Side-chain changes in a nanobody designed against a RelE/ParE family toxin

The target was a type II toxin-antitoxin system RelE/ParE family toxin from Acetobacter, or possibly one domain of it: MSNQPILEPPYTFKIKKDVLKTLRKLDTPIRERFLSKLMERCYSPYVPSAALRGKLAGYYKIKVGGLRLIYTVVDQKMLLLVVLIDKRENDDVYS

The starting binder was a nanobody of 113 residues: DVQLVESGGGLVQPGGSLRLSCAASESISSRTGMAWYRQGPGEQRELVAVISRGGKREYADSVKGRFTISRDNAKNMVYLLMSNLRPEDTAVYYCNRPAPGPWGQGTQVTVSS

This is the structural model for those sequences.
Amino acid sequence: MSNQPILEPPYTFKIKKDVLKTLRKLDTPIRERFLSKLMERCYSPYVPSAALRGKLAGYYKIKVGGLRLIYTVVDQKMLLLVVLIDKRENDDVYS
Amino acid sequence: DVQLVESGGGLVQPGGSLRLSCAASESISSRTGMAWYRQGPGEQRELVAVISRGGKREYADSVKGRFTISRDNAKNMVYLLMSNLRPEDTAVYYCNRPAPGPWGQGTQVTVSS
């Protein structure tokens, strides 16, 4: 093996089934933007400006349009687990 | 799981500095990230700083440029150097994993003249 592999992100992601169904129904540009941002997070998933507070400590948000995608990190598996997609206007006030 | 003991808090004047320490019971070294959280009066606990397992540091906007997270893996210690402290930094400070497990007692930081 003479070639070095292209640098891959340290983390991978997994999307819960119900979230995946919702993503498939989104307009293509919105879905692509969510996936692009999620892939960026796989390089550095702990983003304090995106961190949820209180009982939701350990969860992080990705925002596109009027929606947000919520993930947590299973650090031992180097895995982002996407658990929710909802309307972002209700998130930080009531967490 | 790992037990975490925070220390180094106290009363300090605005503009002052403190260094917080976090002692882990064992085995938190290079295999996990570590983080500092804080909870101010009437506030929800919030993430303040993260140091990844690879050593990359990230900070909340409210503390960026003033706080520095570091770790000593050989001693199972995590630190938060806080400078140019402001009254709004008054809080109980906690260390944990970035995806937190059980919380310790924390250490009180009070910034007041």
């Amino acid at each position: 093996m003479s070639n070095q592999p292209i640098l891959e992100p340290p983390y991978t992601f997994k999307i819960k089934k119900d979230v995946l169904k919702t993503l498939r129904k989104l307009d293509t540009p919105i879905r692509e933007r969510f996936l692009s941002k999620l892939m960026e997070r796989c390089y550095s998933p702990y983003v304090p400006s995106a961190a949820l507070r209180g009982k939701l400590a350990g969860y992080y948000k990705i925002k596109v349009g009027g929606l947000r995608l919520i993930y947590t990190v299973v650090d031992q598996k180097m895995l982002l687990l996407v658990v929710l997609i909802d309307k972002r206007e209700n998130d930080d006030v009531y967490s | 799981d790992v037990q975490l003991v925070e220390s180094g808090g106290g009363l300090v004047q605005p503009g002052g500095s403190l260094r917080l320490s976090c002692a882990a019971s064992e085995s938190i070294s290079s295999r996990t990230g570590m983080a500092w959280y804080r909870q101010g009066p009437g506030e929800q606990r919030e993430l303040v700083a993260v140091i990844s397992r690879g050593g990359k540091r990230e900070y909340a906007d409210s503390v960026k440029g003033r706080f520095t997270i570091s770790r000593d893996n050989a001693k199972n210690m995590v630190y938060l150097l806080m400078s140019n402290l402001r009254p709004e930094d008054t809080a109980v400070y906690y260390c944990n994993r970035p995806a937190p497990g059980p919380w310790g007692q924390g250490t009180q930081v009070t910034v007041s003249s």

Residues are numbered sequentially along each chain, without an antibody numbering scheme. All structures were computed rather than measured, as was each verdict on whether a change helped binding, hurt it or left it alone.

The site centred on the target's loops around Tyr46 and from Ala51 to Tyr60, beside a strand running from Thr72 toward Asp75. The binder's framework covered much of it, with Leu47 against target Pro48, Ala51 and Tyr60, and Glu46 in a salt bridge with target Arg53. Its binding loops CDR2 and CDR3 met at target Tyr46. Each trial began from the best design so far, called the working design.

Trial 1 made the change Pro98Asn in CDR3, where the proline had rested on target Tyr46. The variant ranked better and became the working design. Asn98 kept that contact, and also packed against and hydrogen bonded to target Tyr60, while binder Pro100 shifted from target Ala57 toward Tyr59. An amide can donate hydrogen bonds that proline cannot, which probably suited a spot beside tyrosine hydroxyls.

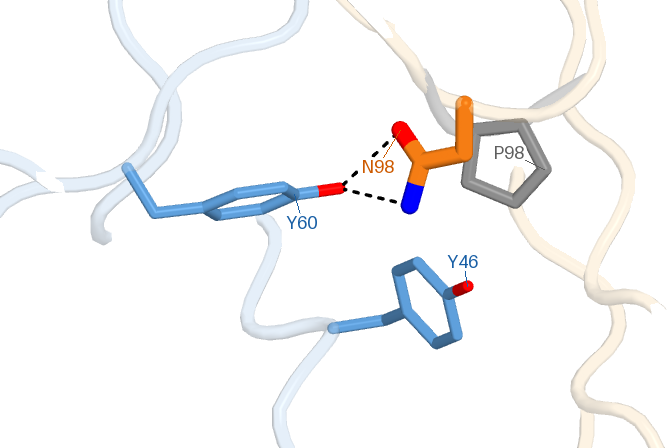
Pro98Asn beside target Tyr46 and Tyr60, with the old side chain gray, the new one orange and target residues blue. Each close-up shows one of several predicted models, with close polar atoms joined by dashes; the discussion ignores those that don't recur across predictions.

Trial 2 tested Val50Phe in CDR2, at another residue lying against target Tyr46. It was predicted to destabilize the complex severely, and no reliable binding arrangement emerged. A phenyl ring may need more room than the valine had occupied.

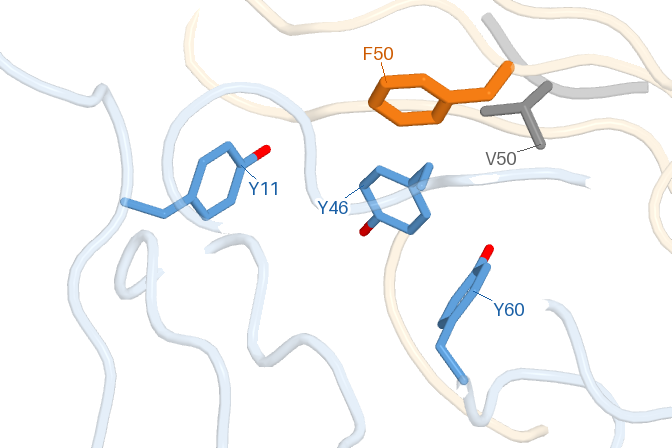
Val50Phe with target Tyr11, Tyr46 and Tyr60.

Trial 3 combined Glu58His in CDR2 with Arg97Ser in CDR3. The glutamate had packed against target Pro48, while the arginine only grazed target Gln76. The pair ranked far worse and could not be placed on the target with confidence. Neither change was tested alone, so the loss could not be assigned to either.

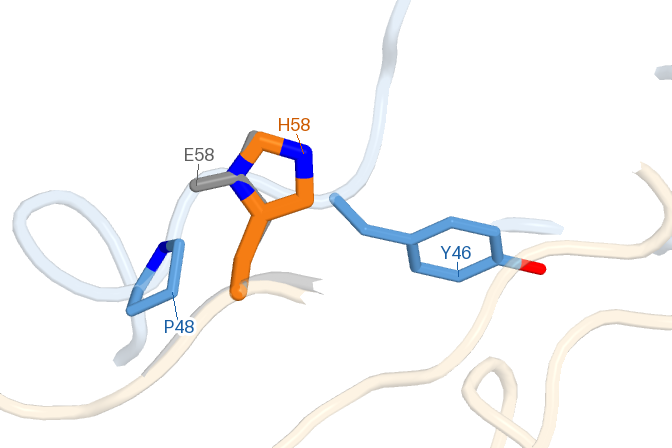
Glu58His, overlaid on the earlier design's pose, with target Tyr46 and Pro48.

Trial 4 introduced Pro100Leu in CDR3, whose proline sat against target Gly58, Tyr59 and Thr72. The ranking fell steeply, and the binder's position became uncertain. Leucine is also nonpolar, so hydrophobicity alone seemed insufficient here.

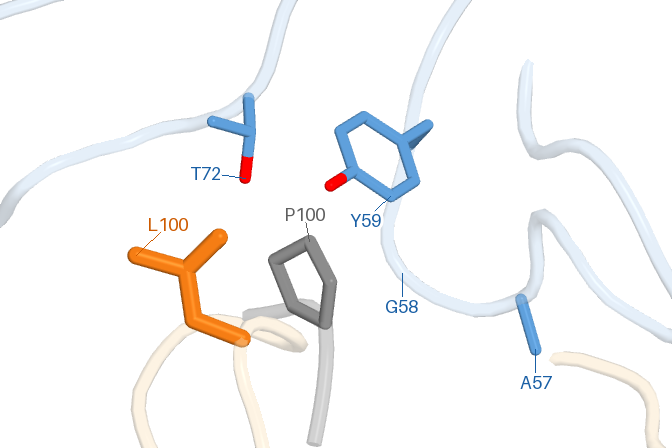
Pro100Leu with target Ala57, Gly58, Tyr59 and Thr72.

Trial 5 was Arg53His in CDR2, where the binder's arginine lay against target Tyr11 and Met78. The variant ranked about the same and was not kept. Histidine still touched Met78 but no longer Tyr11, suggesting that the latter contact contributed little.

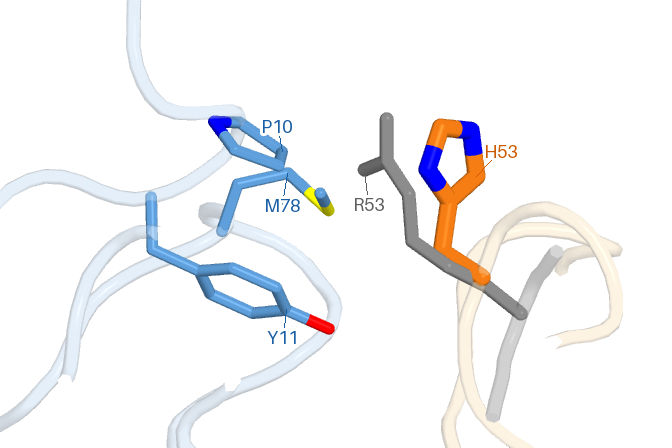
Binder Arg53His with target Pro10, Tyr11 and Met78.

Trial 6 replaced the proline facing target Gly58, Tyr59 and Thr72 with a small polar residue, Pro100Asn. A large destabilization was predicted, with no dependable model of the complex. The amide that had suited binder position 98 apparently could not stand in for this ring.

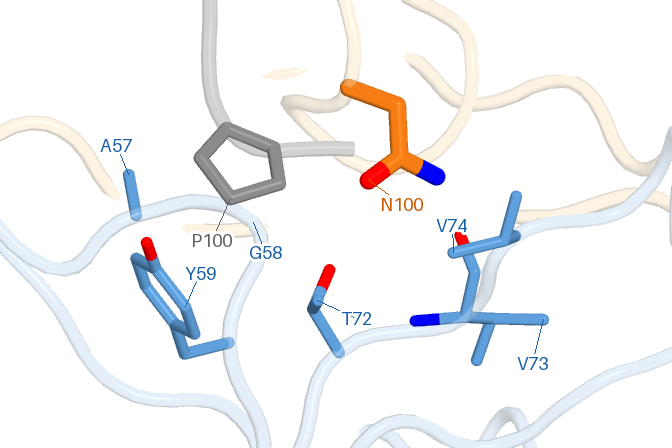
Pro100Asn, overlaid on the earlier design's pose, with target Ala57 to Tyr59 and Thr72 to Val74.

Trial 7 made Gly33Asn in CDR1, where the glycine's backbone hydrogen bonded to target Asp75. It ranked worse. Asn33 kept that bond and added hydrogen bonds to target Tyr11, Tyr46 and Asp75. However, binder Glu46 lost its salt bridge to target Arg53, and binder Asn98 stopped packing on target Tyr60. Fitting the asparagine may have shifted the binder, so that local gains cost more elsewhere.

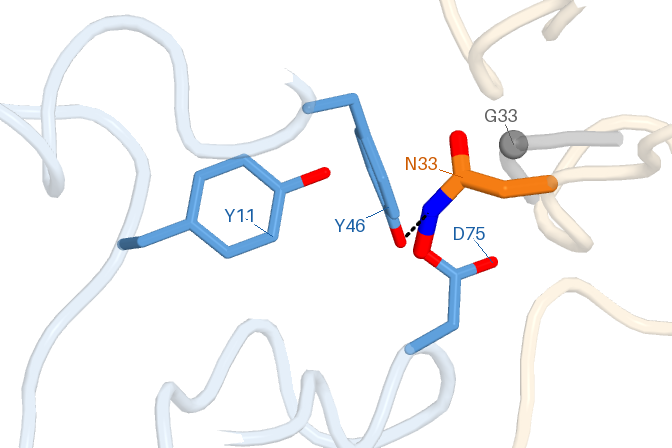
Gly33Asn with target Tyr11, Tyr46 and Asp75.

Trial 8 tried Pro100Ala, again at the contact with target Gly58, Tyr59 and Thr72. This ranked far worse, with no trustworthy placement. Since alanine is small, crowding could hardly explain all the losses here. Proline restricts its own backbone, and that restraint may have held CDR3 in shape.

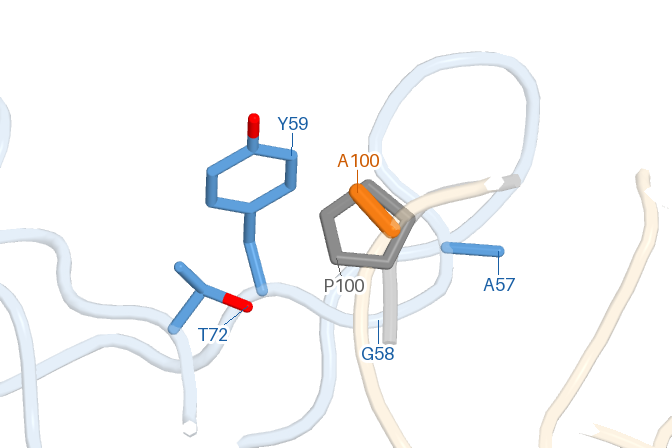
Pro100Ala with target Ala57, Gly58, Tyr59 and Thr72.

Trial 9 paired Thr32Ala with Gly33Arg in CDR1. The threonine had only brushed target Asp75, to which the glycine's backbone was bonded. Together they were predicted to destabilize the complex, and its geometry was left in doubt. Arginine might have been too large, though the threonine's removal could also have mattered.

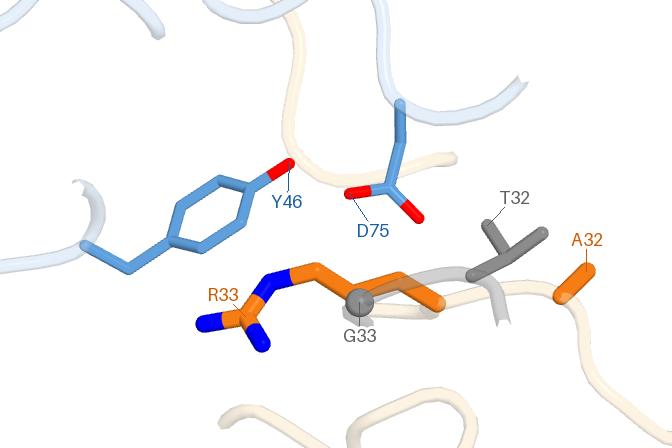
Gly33Arg and Thr32Ala with target Tyr46 and Asp75.

Trial 10 placed a longer amide at the proline touching target Gly58, Tyr59 and Thr72, through Pro100Gln. The result ranked far below the working design and gave no convincing pose. Four quite different replacements had now fared alike, pointing to a need for the ring itself.

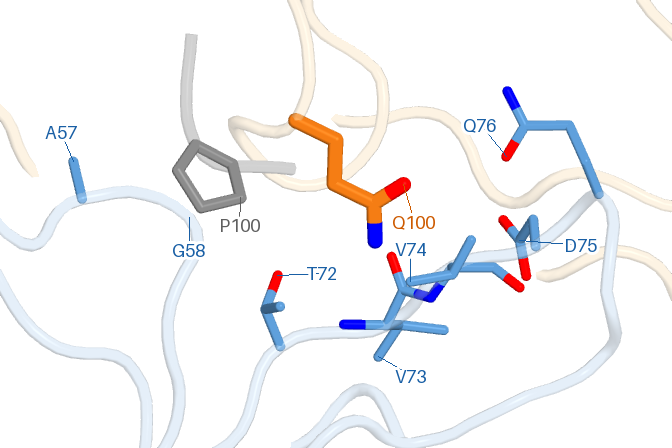
Pro100Gln, overlaid on the earlier design's pose, with target Ala57, Gly58 and Thr72 to Gln76.

Trial 11 tested Gly33Lys alone, at the backbone link to target Asp75. The complex was predicted to be much less stable and could not be modelled confidently. A positive charge near an aspartate can be favorable, but there was probably too little space for so long a side chain.

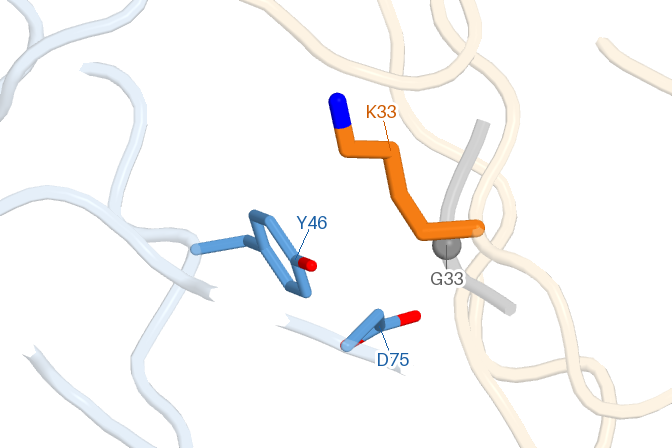
Gly33Lys with target Tyr46 and Asp75.

Trial 12 added a methyl group to the same glycine bonded to target Asp75, through Gly33Ala. The change was predicted to stabilize the complex and was carried forward. Ala33 preserved the backbone bond and packed against target Tyr46, with no losses elsewhere. It likely filled a small gap that the larger residues had overfilled.

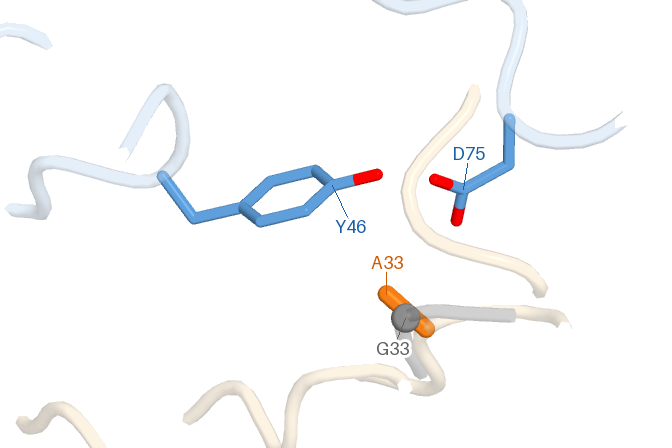
Gly33Ala with target Tyr46 and Asp75.

Trial 13 was Ala99Pro in CDR3, where the alanine made only glancing contact with target Ala57 and Gly58. It ranked better and joined the working design. Pro99 packed on target Val74, and binder Arg53 formed hydrogen bonds with target Asp75 and Gln76 while leaving Met78. Binder Asn98 lost its hydrogen bond to target Tyr60, so that bond was evidently dispensable. A stiffer CDR3 may have settled the binder more closely along the target's strand.

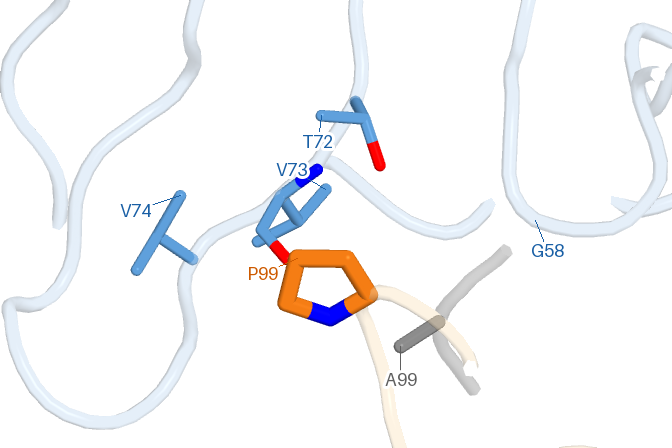
Ala99Pro with target Gly58, Thr72, Val73 and Val74.

Trial 14 combined Ala33Gly with Arg53Lys. The binder's alanine had packed against target Tyr46 and Asp75, and its arginine had engaged target Asp75 and the backbone of Gln76. The pair ranked better, and both changes were kept. Gly33 bonded to target Asp75 through its backbone, while Lys53 retained the arginine's contacts and also reached target Met78. Binder Thr32, Tyr37 and Arg45 gained packing, although Asn98 lost hydrogen bonds to target Thr72 and Val73. Slimmer residues may have allowed a closer fit once Pro99 was present, but neither change could be credited separately.

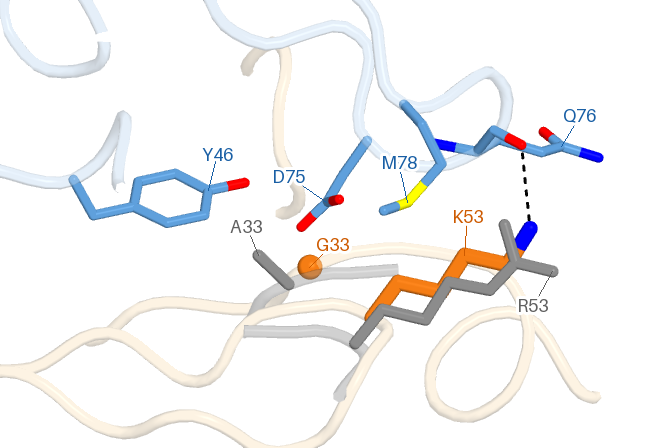
Binder Arg53Lys and Ala33Gly with target Tyr46, Asp75, Gln76 and Met78.

Trial 15 made Ser52Tyr in CDR2, where the serine touched target Tyr46. It ranked far worse. The new tyrosine spread over target Ser44, Pro45 and Tyr46 and hydrogen bonded to the Tyr46 backbone. Meanwhile binder Lys53 lost its hydrogen bonds to target Asp75 and Gln76, and binder Glu58 left target Tyr46. The ring probably wedged CDR2 away from more valuable contacts.

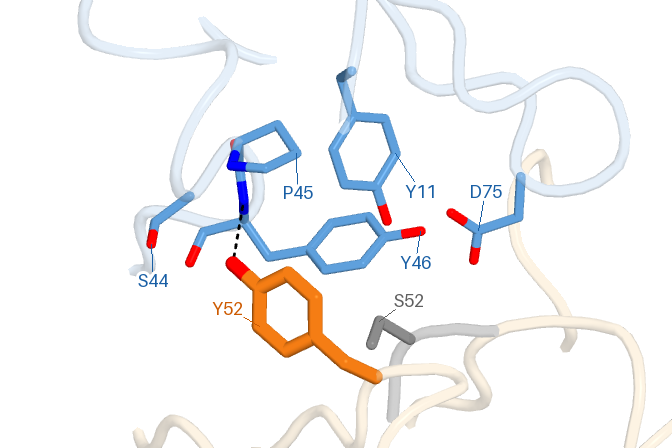
Ser52Tyr with target Tyr11, Ser44, Pro45, Tyr46 and Asp75.

Trial 16 tested Lys56Arg in CDR2, at a lysine barely within reach of target Ser44. Predicted stability was essentially unchanged, and the lysine stayed. Arg56 hydrogen bonded to that serine, but binder Glu46 lost its salt bridge to target Arg53, so gain and loss may have cancelled.

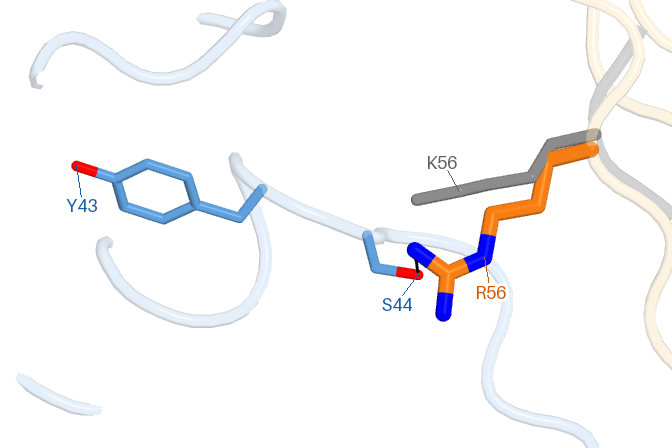
Lys56Arg with target Tyr43 and Ser44.

The best design was the one from trial 14, which ranked far better than the start and had a confidently predicted interface. It carried Arg53Lys, Pro98Asn and Ala99Pro, with position 33 back at glycine: DVQLVESGGGLVQPGGSLRLSCAASESISSRTGMAWYRQGPGEQRELVAVISKGGKREYADSVKGRFTISRDNAKNMVYLLMSNLRPEDTAVYYCNRNPPGPWGQGTQVTVSS

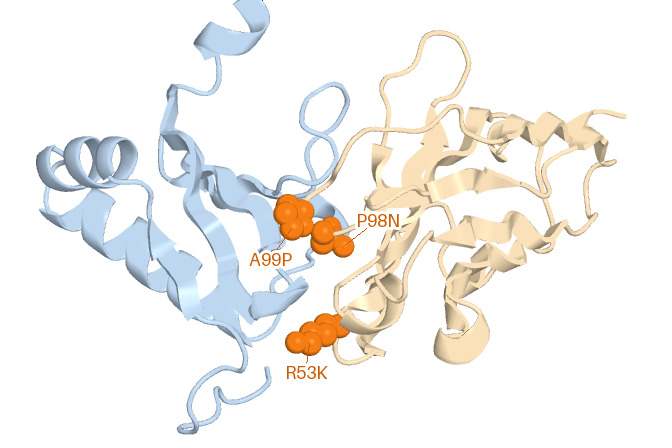
The whole final complex, with the target pale blue, the binder pale orange and side chains that differ from the start as orange spheres.

The predictions favor a binder whose CDR3 carries Asn98 against target Tyr46 and Asp75, Pro99 against target Thr72 and Val74, and Pro100 against target Gly58. Every replacement of Pro100 was heavily penalized. Around target Tyr46 and Asp75 they favor small residues: Val50, Ser52, and glycine or alanine at binder position 33. Binder position 53 suits a long side chain such as lysine that can reach target Asp75, Gln76 and Met78, while position 56 accepts lysine or arginine.

The framework was never varied, but in the final model it carried much of the interface. Binder Leu47, Tyr37 and Trp103 supplied nonpolar packing, binder Arg45 bonded backbone to backbone with target Gly54, and binder Glu43 and Glu46 paired with target Arg53. The predictions argue against aromatic rings at binder positions 50 and 52, anything larger than alanine at 33, and new contacts that displace established ones.